# Antibody variants against the Vibrio flagellar rod protein FlaI

The target is the flagellar rod protein FlaI from Vibrio.

Target sequence: MHLRSEFEQLLDVFCEVNHNMSDCLIQEEIDTEEITSLVDTREQLLQKLLQLISQNGQLASLDKWQNAIEETQAIAGLMQEKTNQIGLSLRKYQHGKRSVQQYRKFI

Starting antibody Fv, with heavy and light chains each numbered sequentially: VH: EVQLVQSGAEVKKPGSSVKVSCKASGYTFGSGYIHWVRQAPGQGLEWIGEILPILDTTNYNQKFKDRATLTVDKSTSTAYMELSSLRSEDTAVYYCARSVLRGEKRHAFDIWGQGTLVTVSS VL: DIQMTQSPSSVSASVGDRVTITCKASQGNYKRLAWYQQKPGKSPKLLIYAANNLDSGVPSRFSDSGSGTDFTLTISSLQPEDFATYFCQQKYKGVYTFGGGTKVEIK

The predicted pose of the binder on its target:
């Protein structure tokens, strides 16, 4: 109960960070400093989310978690497209410290 | 209705510390940054630092890094700013302010507390 | 360190006048610029954010413009309630910096 409430709060912020990353990446001029900050924040949120899932695996079955992982994968694709298109140094953020594929096993 | 309500005015002696509170209501406390800004009498605004409550992560203006401490109590939706080794130059109104996490507004302070006057005098 | 130089420091104008306030940054990004209005004894109030976006309830006589490091706030037809001090602000490289303020006095 308390664990699920904490998970959902963290996940809300995780999704807001993803939204901000998408908005940043569609701009004509991409602010790489902002992307770096957002990636770092998302990684810290992700570590907490995965810790909660390790305590209660049913959390990974929530639709909101599954939707968040799909959005994260879409953002990784967008970052790859922008790296190819305009030559920015975004490749180090396509996977972050953890592979997005590692989270699919919790679906 | 989103509000930030600050603690009352304080009179302090040089060398002491002050801790100002900022209670948030009307929104999810973890879904925005809390910033601290001060304004000396007749002067402009000076950013002290920020805290993201859900992560307890802080970022400080280098000028204040050694003297300012930002904390939160998530159970009461309250942010705190502590400033140590007070000097007369620290006499100012201290504001808390919120920035949202999303959208084009995320780098602006859309809600401000009413301010807390801190007077440092012997 | 990022410096924000705001000018003029004060201006006296009549109701109906056009007032222009400038803000120059040593480094900056107009998309992260904001303007605040502060009346005596009150907290600052957000007027404009992120490249000419008016905050809710802000009259259309307020606008801004900018490129690179040069930014302007314009009040197209000054009203009696516009007596206040105005501050520019930006976030750059993780730091928030305010201009020194411009006091607008109504004749």
């Amino acid at each position: 109960m308390h664990l699920r409430s904490e998970f959902e709060q963290l996940l809300d912020v995780f999704c807001e960070v993803n939204h901000n990353m998408s908005d940043c990446l569609i701009q004509e001029e991409i602010d790489t400093e902002e992307i770096t900050s957002l990636v770092d924040t998302r990684e810290q949120l992700l570590q907490k989310l995965l810790q909660l899932i390790s305590q209660n695996g049913q959390l990974a079955s929530l639709d909101k978690w599954q939707n968040a992982i799909e959005e994260t994968q879409a953002i990784a694709g967008l970052m790859q497209e922008k790296t190819n298109q305009i030559g920015l140094s975004l490749r180090k953020y396509q996977h972050g410290k953890r592979s997005v594929q590692q989270y699919r096993k919790f679906i | 209705e989103v509000q930030l309500v600050q603690s009352g005015a304080e009179v302090k002696k040089p060398g002491s510390s002050v801790k100002v509170s900022c209670k948030a209501s009307g929104y999810t406390f973890g879904s925005g940054y809390i910033h601290w800004v001060r304004q000396a009498p007749g002067q402009g605004l000076e950013w002290i630092g920020e805290i993201l409550p859900i992560l307890d992560t802080t970022n400080y203006n280098q000028k204040f890094k050694d003297r300012a401490t930002l904390t939160v109590d998530k159970s009461t939706s309250t942010a705190y700013m502590e400033l140590s080794s007070l000097r007369s130059e620290d006499t100012a109104v201290y504001y808390c302010a919120r920035s949202v996490l999303r959208g084009e507004k995320r780098h602006a302070f859309d809600i401000w507390g009413q301010g807390t006057l801190v007077t440092v005098s012997s | 360190d990022i410096q924000m130089t705001q000018s003029p420091s004060s201006v006296s104008a009549s109701v109906g006048d056009r007032v222009t306030i400038t803000c120059k940054a040593s480094q900056g990004n107009y998309k992260r610029l904001a303007w605040y209005q502060q009346k005596p004894g009150k907290s600052p109030k957000l007027l404009i954010y992120a490249a000419n976006n008016l905050d809710s309830g802000v009259p259309s006589r307020f606008s801004d413009s900018g490129s690179g490091t040069d930014f302007t706030l314009t009040i197209s037809s000054l009203q009696p309630e516009d007596f206040a001090t105005y501050f520019c602000q930006q976030k750059y490289k993780g730091v928030y910096t305010f201009g020194g303020g411009t006091k607008v006095e109504i004749k």

All structures and effects on binding here are computed predictions, not measurements.

## Trial 1

Problem: Heavy Thr58 has no stable target contact, and light Gly94 only grazes target Glu33. What happens with alanine in place of Thr58 and lysine in place of Gly94?

Solution: Predicted affinity is higher, and both mutations are kept. Lys94 forms a salt bridge with target Asp40, while Ala58 still lacks a partner. The new charge pair probably accounts for the gain, though neither mutation is tested alone.

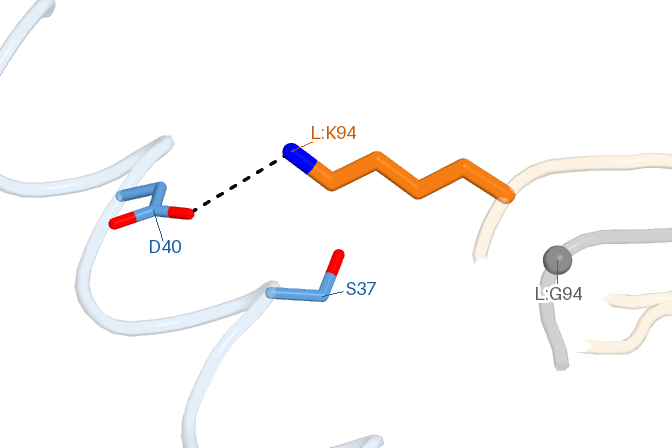
Lysine (orange) in place of light Gly94 (gray), with target Ser37 and Asp40 (blue). Only one of the repeated predictions is pictured each time, with dashes for its possible hydrogen bonds; the text counts only contacts that most of the models share.

## Trial 2

Problem: Heavy Arg102 lies against target Glu16 and His19, hydrogen bonding to the latter. What does valine in place of Arg102 do?

Solution: It gives much lower predicted affinity, so arginine stays. The complex cannot be modelled reliably, but valine is presumably too short for those contacts, and its side chain cannot hydrogen bond.

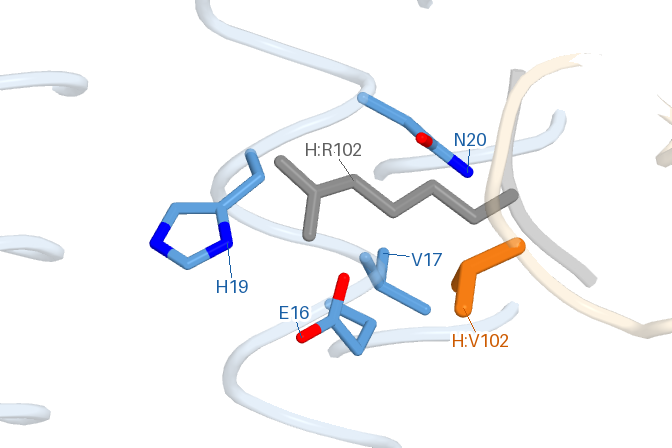
Valine in place of heavy Arg102, with target Glu16 and His19.

## Trial 3

Problem: Heavy His107 hydrogen bonds to target Glu34. How does lysine in place of His107 fare?

Solution: Predicted affinity is about the same, and histidine stays. Lysine only brushes Glu34. Heavy Arg106 gains a hydrogen bond to target Asn20, while light Asn29 loses one to target Asp31 and light Arg32 loses its salt bridge to target Glu33. These shifts may roughly cancel.

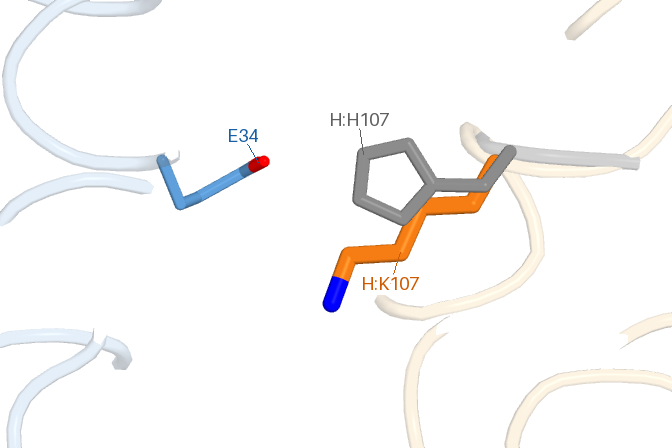
Lysine in place of heavy His107, with target Glu34.

## Trial 4

Problem: Light Arg32 forms salt bridges with target Asp31 and Glu33. What follows from lysine in place of Arg32?

Solution: With higher predicted affinity, this becomes the best design so far. Lysine pairs with target Asp31 and Glu34. The charge is unchanged, so its smaller tip may simply fit this acidic patch better.

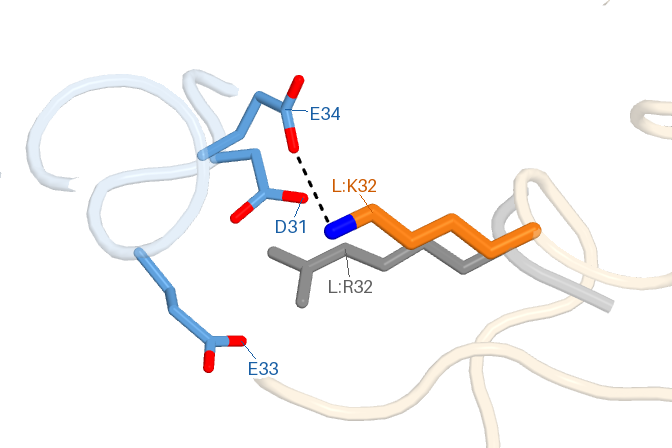
Lysine in place of light Arg32, with target Asp31, Glu33 and Glu34.

## Trial 5

Problem: Heavy Arg102 rests on target Glu16 and His19, now with a salt bridge to Glu16. What about tyrosine in place of Arg102?

Solution: Predicted affinity is much lower, and the mutation is dropped. Tyrosine still lies against Glu16 but loses the salt bridge and the His19 contact. A neutral ring seems a poor substitute for a flexible, positive side chain.

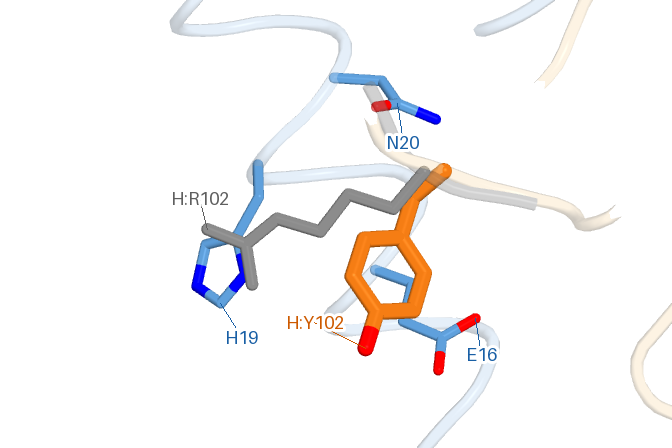
Tyrosine in place of heavy Arg102, with target Glu16 and His19.

## Trial 6

Problem: Heavy Tyr33 grazes target Thr41, while heavy Arg106 lies against target Asn20 and forms a salt bridge with Glu34. What comes of threonine in place of Tyr33 and isoleucine in place of Arg106?

Solution: The pair lowers predicted affinity and is discarded. Thr33 has no stable contact, and Ile106 only skims Asn20 and Glu34. The lost salt bridge is a likely cause, though removing the tyrosine may contribute.

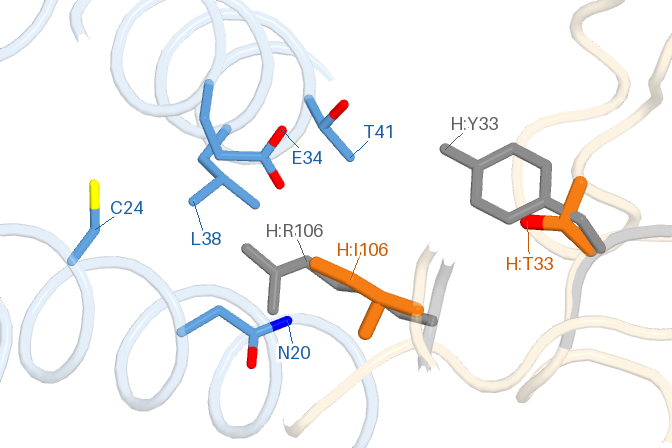
Isoleucine in place of heavy Arg106 and threonine in place of heavy Tyr33, with target Asn20, Glu34 and Thr41.

## Trial 7

Problem: Heavy Arg106 spans target Asn20 and Glu34. What is the effect of asparagine in place of Arg106?

Solution: Predicted affinity ends up much lower, so arginine remains. Asparagine hardly reaches either residue, and light Lys32 loses its salt bridge to target Asp31. Polarity without length or charge appears insufficient.

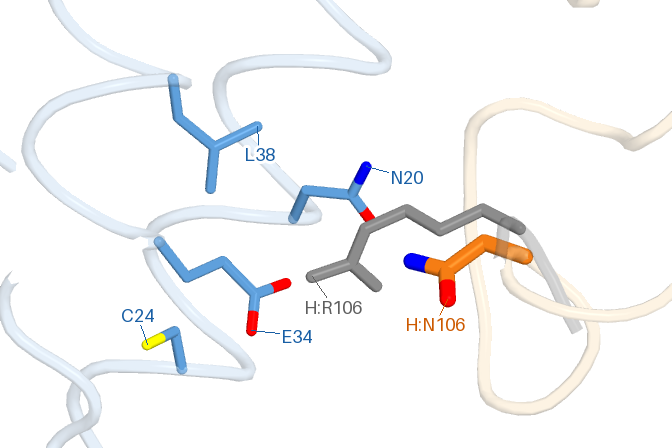
Asparagine in place of heavy Arg106, with target Asn20 and Glu34.

## Trial 8

Problem: Heavy Leu55 nestles against target Gln44, Leu45 and Lys48. What happens with lysine in place of Leu55?

Solution: The variant has much lower predicted affinity and is set aside. No dependable binding geometry emerges. Plausibly, a positive charge is unwelcome beside the target's nonpolar Leu45 and positive Lys48.

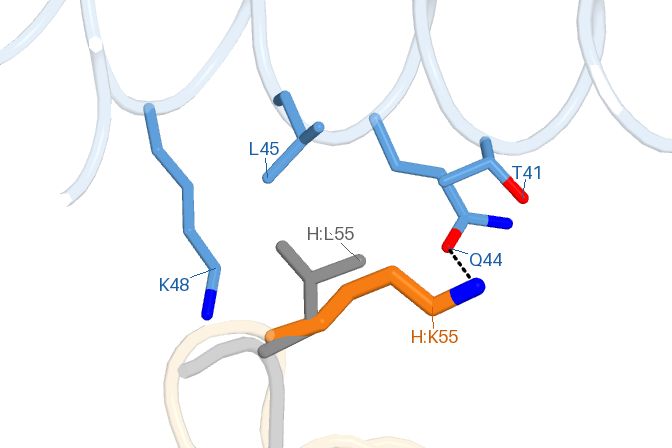
Lysine in place of heavy Leu55, with target Gln44, Leu45 and Lys48.

## Trial 9

Problem: Heavy Lys105 has no lasting target contact, and light Lys93 leans on target Glu33. What results from arginine in place of Lys105 and asparagine in place of Lys93?

Solution: Predicted affinity hardly moves, and neither is kept. Arg105 also lacks a partner, while Asn93 meets Glu33 through a backbone hydrogen bond. Light position 93 may therefore not need a charge.

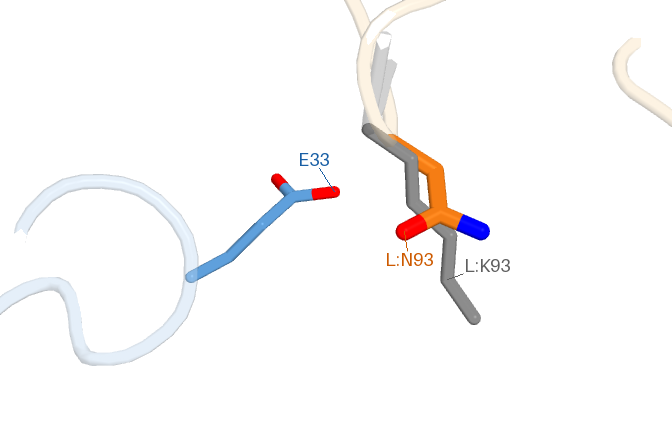
Asparagine in place of light Lys93, with target Glu33.

## Trial 10

Problem: Heavy Ile54 sits against target Gln9, Leu10 and Val13, and heavy Leu55 against target Gln44, Leu45 and Lys48. How do proline in place of Ile54 and lysine in place of Leu55 fare?

Solution: Predicted affinity is far lower, and both are dropped. Pro54 loses Gln9, and Lys55 packs only against Gln44, with a backbone hydrogen bond to Lys48. Elsewhere, heavy Leu101 and Arg102 gain contacts, but heavy Gly103 loses its backbone hydrogen bond to target Asn20. Given trial 8, lysine alone could explain the fall, leaving proline's share unknown.

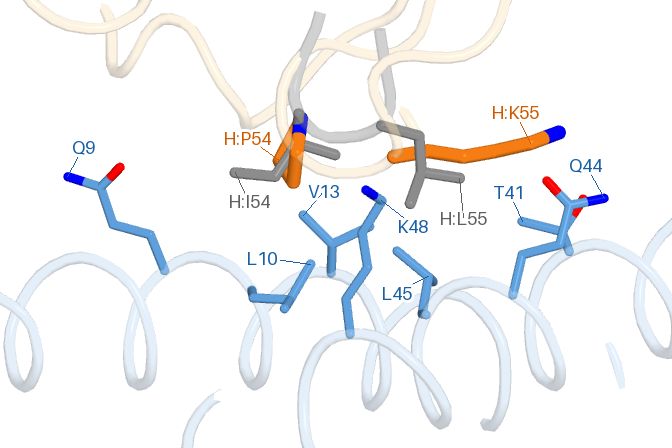
Proline in place of heavy Ile54 and lysine in place of heavy Leu55, with target Leu10, Val13, Gln44 and Lys48.

## Trial 11

Problem: Heavy Ile54 covers target Gln9, Leu10 and Val13, while heavy Lys105 has no regular partner. What about valine in place of Ile54 and arginine in place of Lys105?

Solution: Predicted affinity is essentially unchanged, and the best design so far stands. Valine retains all three contacts, and Arg105 adds none. A slightly smaller branched, nonpolar side chain seems adequate at heavy position 54.

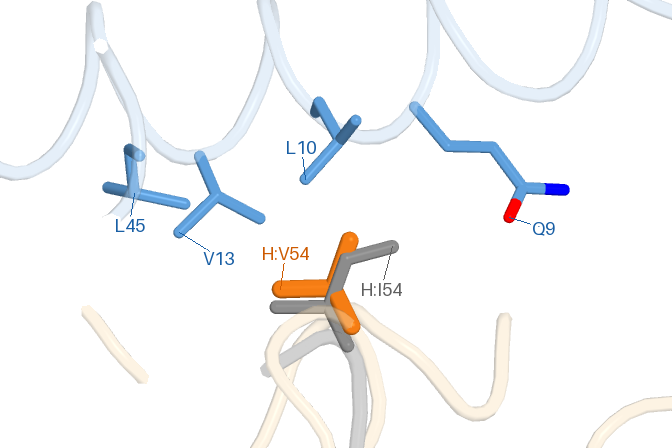
Valine in place of heavy Ile54, with target Gln9, Leu10 and Val13.

## Trial 12

Problem: Heavy Gly30 just brushes target Val13. What does threonine in place of Gly30 do?

Solution: Predicted affinity comes out higher, and the mutation is carried forward. Threonine lightly touches target Gln9 and Val13. Such faint contacts do not explain the gain, although replacing a flexible glycine might steady the loop.

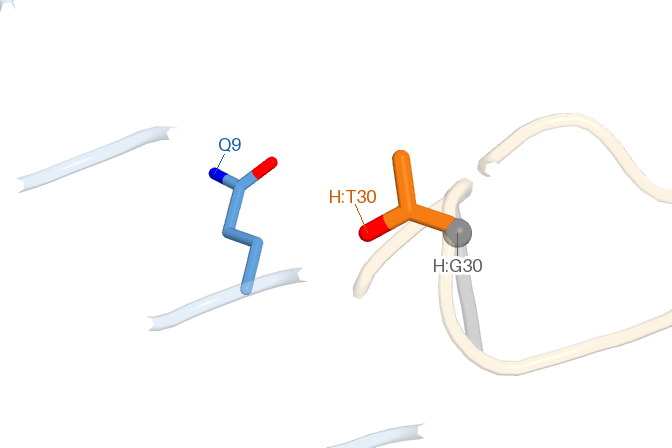
Threonine in place of heavy Gly30, with target Gln9.

## Trial 13

Problem: Heavy Leu55 contacts target Gln44, Leu45 and Lys48. What follows from valine in place of Leu55?

Solution: Much lower predicted affinity keeps leucine in place. Valine meets the same three residues, and heavy Thr57 gains a hydrogen bond to target Gln44, but heavy Ile54 loses its packing against target Gln9. These shifts hardly explain so large a drop; perhaps the shorter side chain fills the site less snugly.

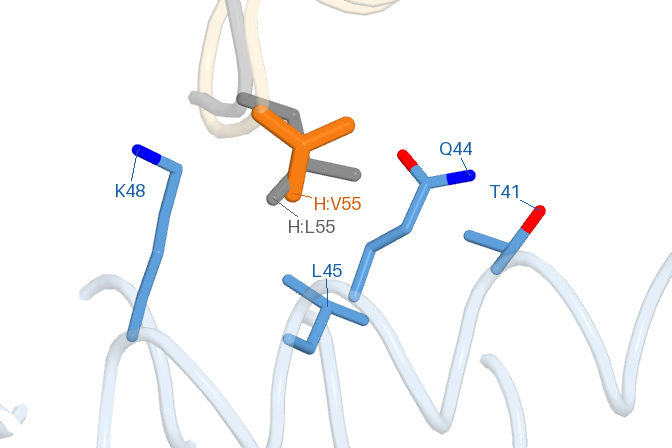
Valine in place of heavy Leu55, with target Gln44, Leu45 and Lys48.

## Trial 14

Problem: Heavy Thr57 skims target Gln44, and heavy Arg106 engages target Asn20 and Glu34. What happens with valine in place of Thr57 and phenylalanine in place of Arg106?

Solution: Predicted affinity is lower, so neither is adopted. Val57 still skims Gln44, and Phe106 lies against target Asn20 and Leu38. Heavy His107 gains a hydrogen bond to Glu34, but heavy Ile54 loses target Gln9 and heavy Arg102 loses target His19. The ring's packing may only partly repay the lost salt bridge, though the two mutations' effects cannot be separated.

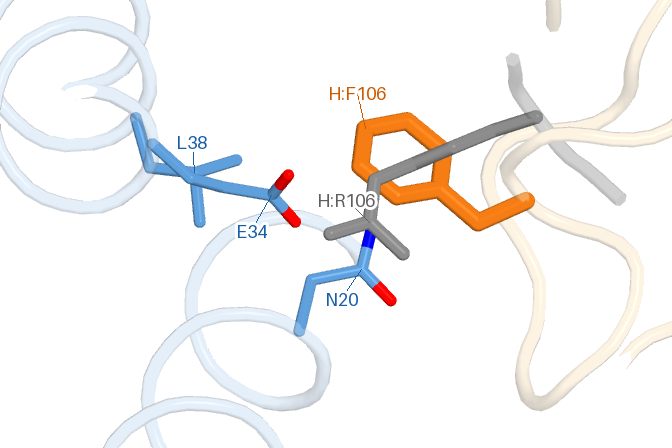
Phenylalanine in place of heavy Arg106, with target Asn20, Glu34 and Leu38.

## Trial 15

Problem: With heavy Thr30 now present, heavy Arg106 still meets target Asn20 and Glu34. How does asparagine in place of Arg106 fare here?

Solution: Again predicted affinity is much lower, and arginine stays. Asparagine hydrogen bonds to Glu34, and heavy Arg102 picks up target Asn20 and Asp23, but light Lys32 again loses its bridge to target Asp31. A neutral hydrogen bond apparently cannot replace the charge pair.

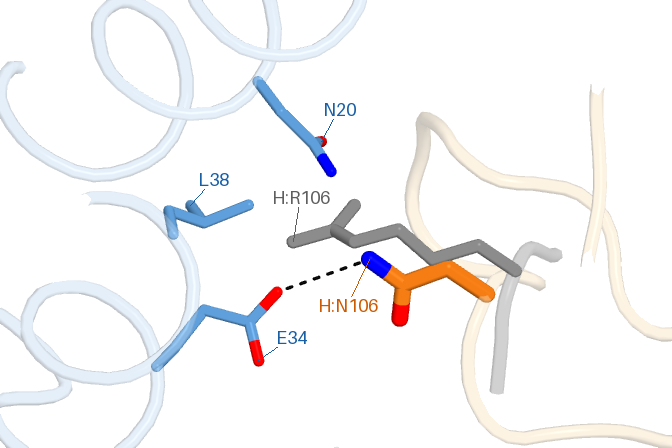
Asparagine in place of heavy Arg106, with target Asn20, Glu34 and Leu38.

## Trial 16

Problem: Heavy Leu101 rests on target Val13 and makes a backbone hydrogen bond to Asn20, while light Lys32 pairs with target Asp31 and Glu34. What comes of histidine in place of Leu101 and leucine in place of Lys32?

Solution: Together they give far lower predicted affinity and are discarded. His101 preserves leucine's contacts and adds target Glu16, whereas Leu32 merely grazes Asp31. New hydrogen bonds appear elsewhere. The lost salt bridges are the likelier cause, but neither mutation is isolated.

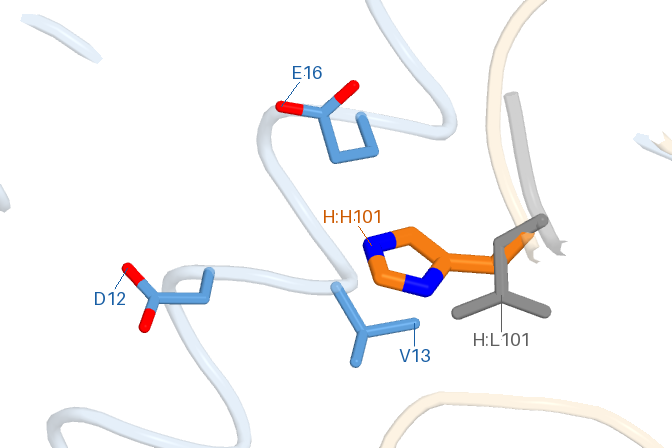
Histidine in place of heavy Leu101, with target Asp12, Val13 and Glu16.

## Trial 17

Problem: Heavy Arg102 lies along target Glu16 and His19, hydrogen bonding to His19. What is the effect of proline in place of Arg102?

Solution: Predicted affinity is lower, and arginine is retained. Proline keeps only Glu16, while heavy His107 gains a hydrogen bond to target Glu34. Like valine and tyrosine, proline probably suffers from lacking arginine's long reach to a charged tip; the contacts leave its milder penalty unexplained.

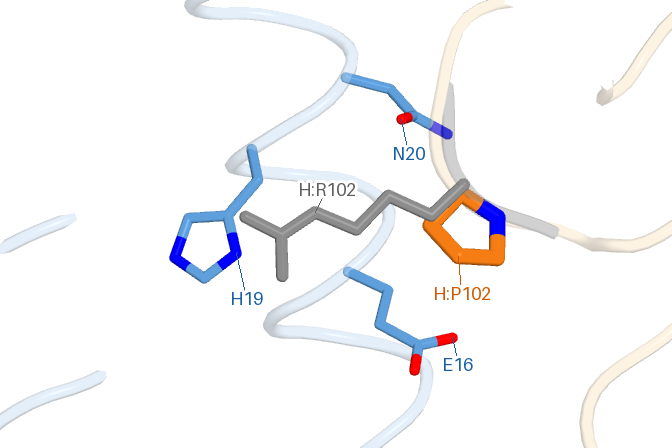
Proline in place of heavy Arg102, with target Glu16 and His19.

## What FlaI wants from a binder

The best design overall comes from trial 12 and carries heavy Thr30 and Ala58 with light Lys32 and Lys94. Its predicted affinity is much higher than the starting design's, and its interface is modelled with moderate confidence.

Final sequence: VH: EVQLVQSGAEVKKPGSSVKVSCKASGYTFTSGYIHWVRQAPGQGLEWIGEILPILDTANYNQKFKDRATLTVDKSTSTAYMELSSLRSEDTAVYYCARSVLRGEKRHAFDIWGQGTLVTVSS VL: DIQMTQSPSSVSASVGDRVTITCKASQGNYKKLAWYQQKPGKSPKLLIYAANNLDSGVPSRFSDSGSGTDFTLTISSLQPEDFATYFCQQKYKKVYTFGGGTKVEIK

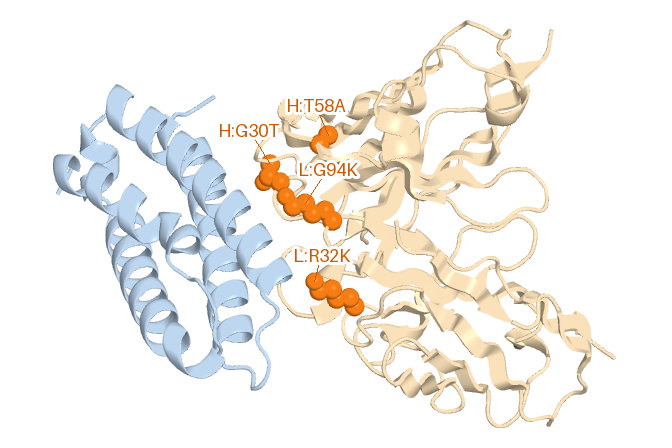
The final complex, with the target pale blue, the binder pale orange and side chains that differ from the start as orange spheres.

The predictions favor nonpolar side chains against the target's helices: leucine at heavy 55 beside target Leu45, and isoleucine or valine at heavy 54 beside target Leu10 and Val13. They also favor arginine at heavy 102, facing target Glu16 and His19, and at heavy 106, facing target Asn20 and Glu34. Heavy Leu101 and Gly103 add backbone hydrogen bonds to target Asn20, and threonine is preferred to glycine at heavy 30.

On the light chain, the predictions favor lysine at 32 for target Asp31 and Glu34, and probably at 94 for target Asp40. Heavy 105, heavy 107 and light 93 tolerate the substitutions tried. The changes to avoid, by these predictions, are shortening or charging heavy Leu55, replacing heavy Arg102 or Arg106, and probably removing the charge at light 32.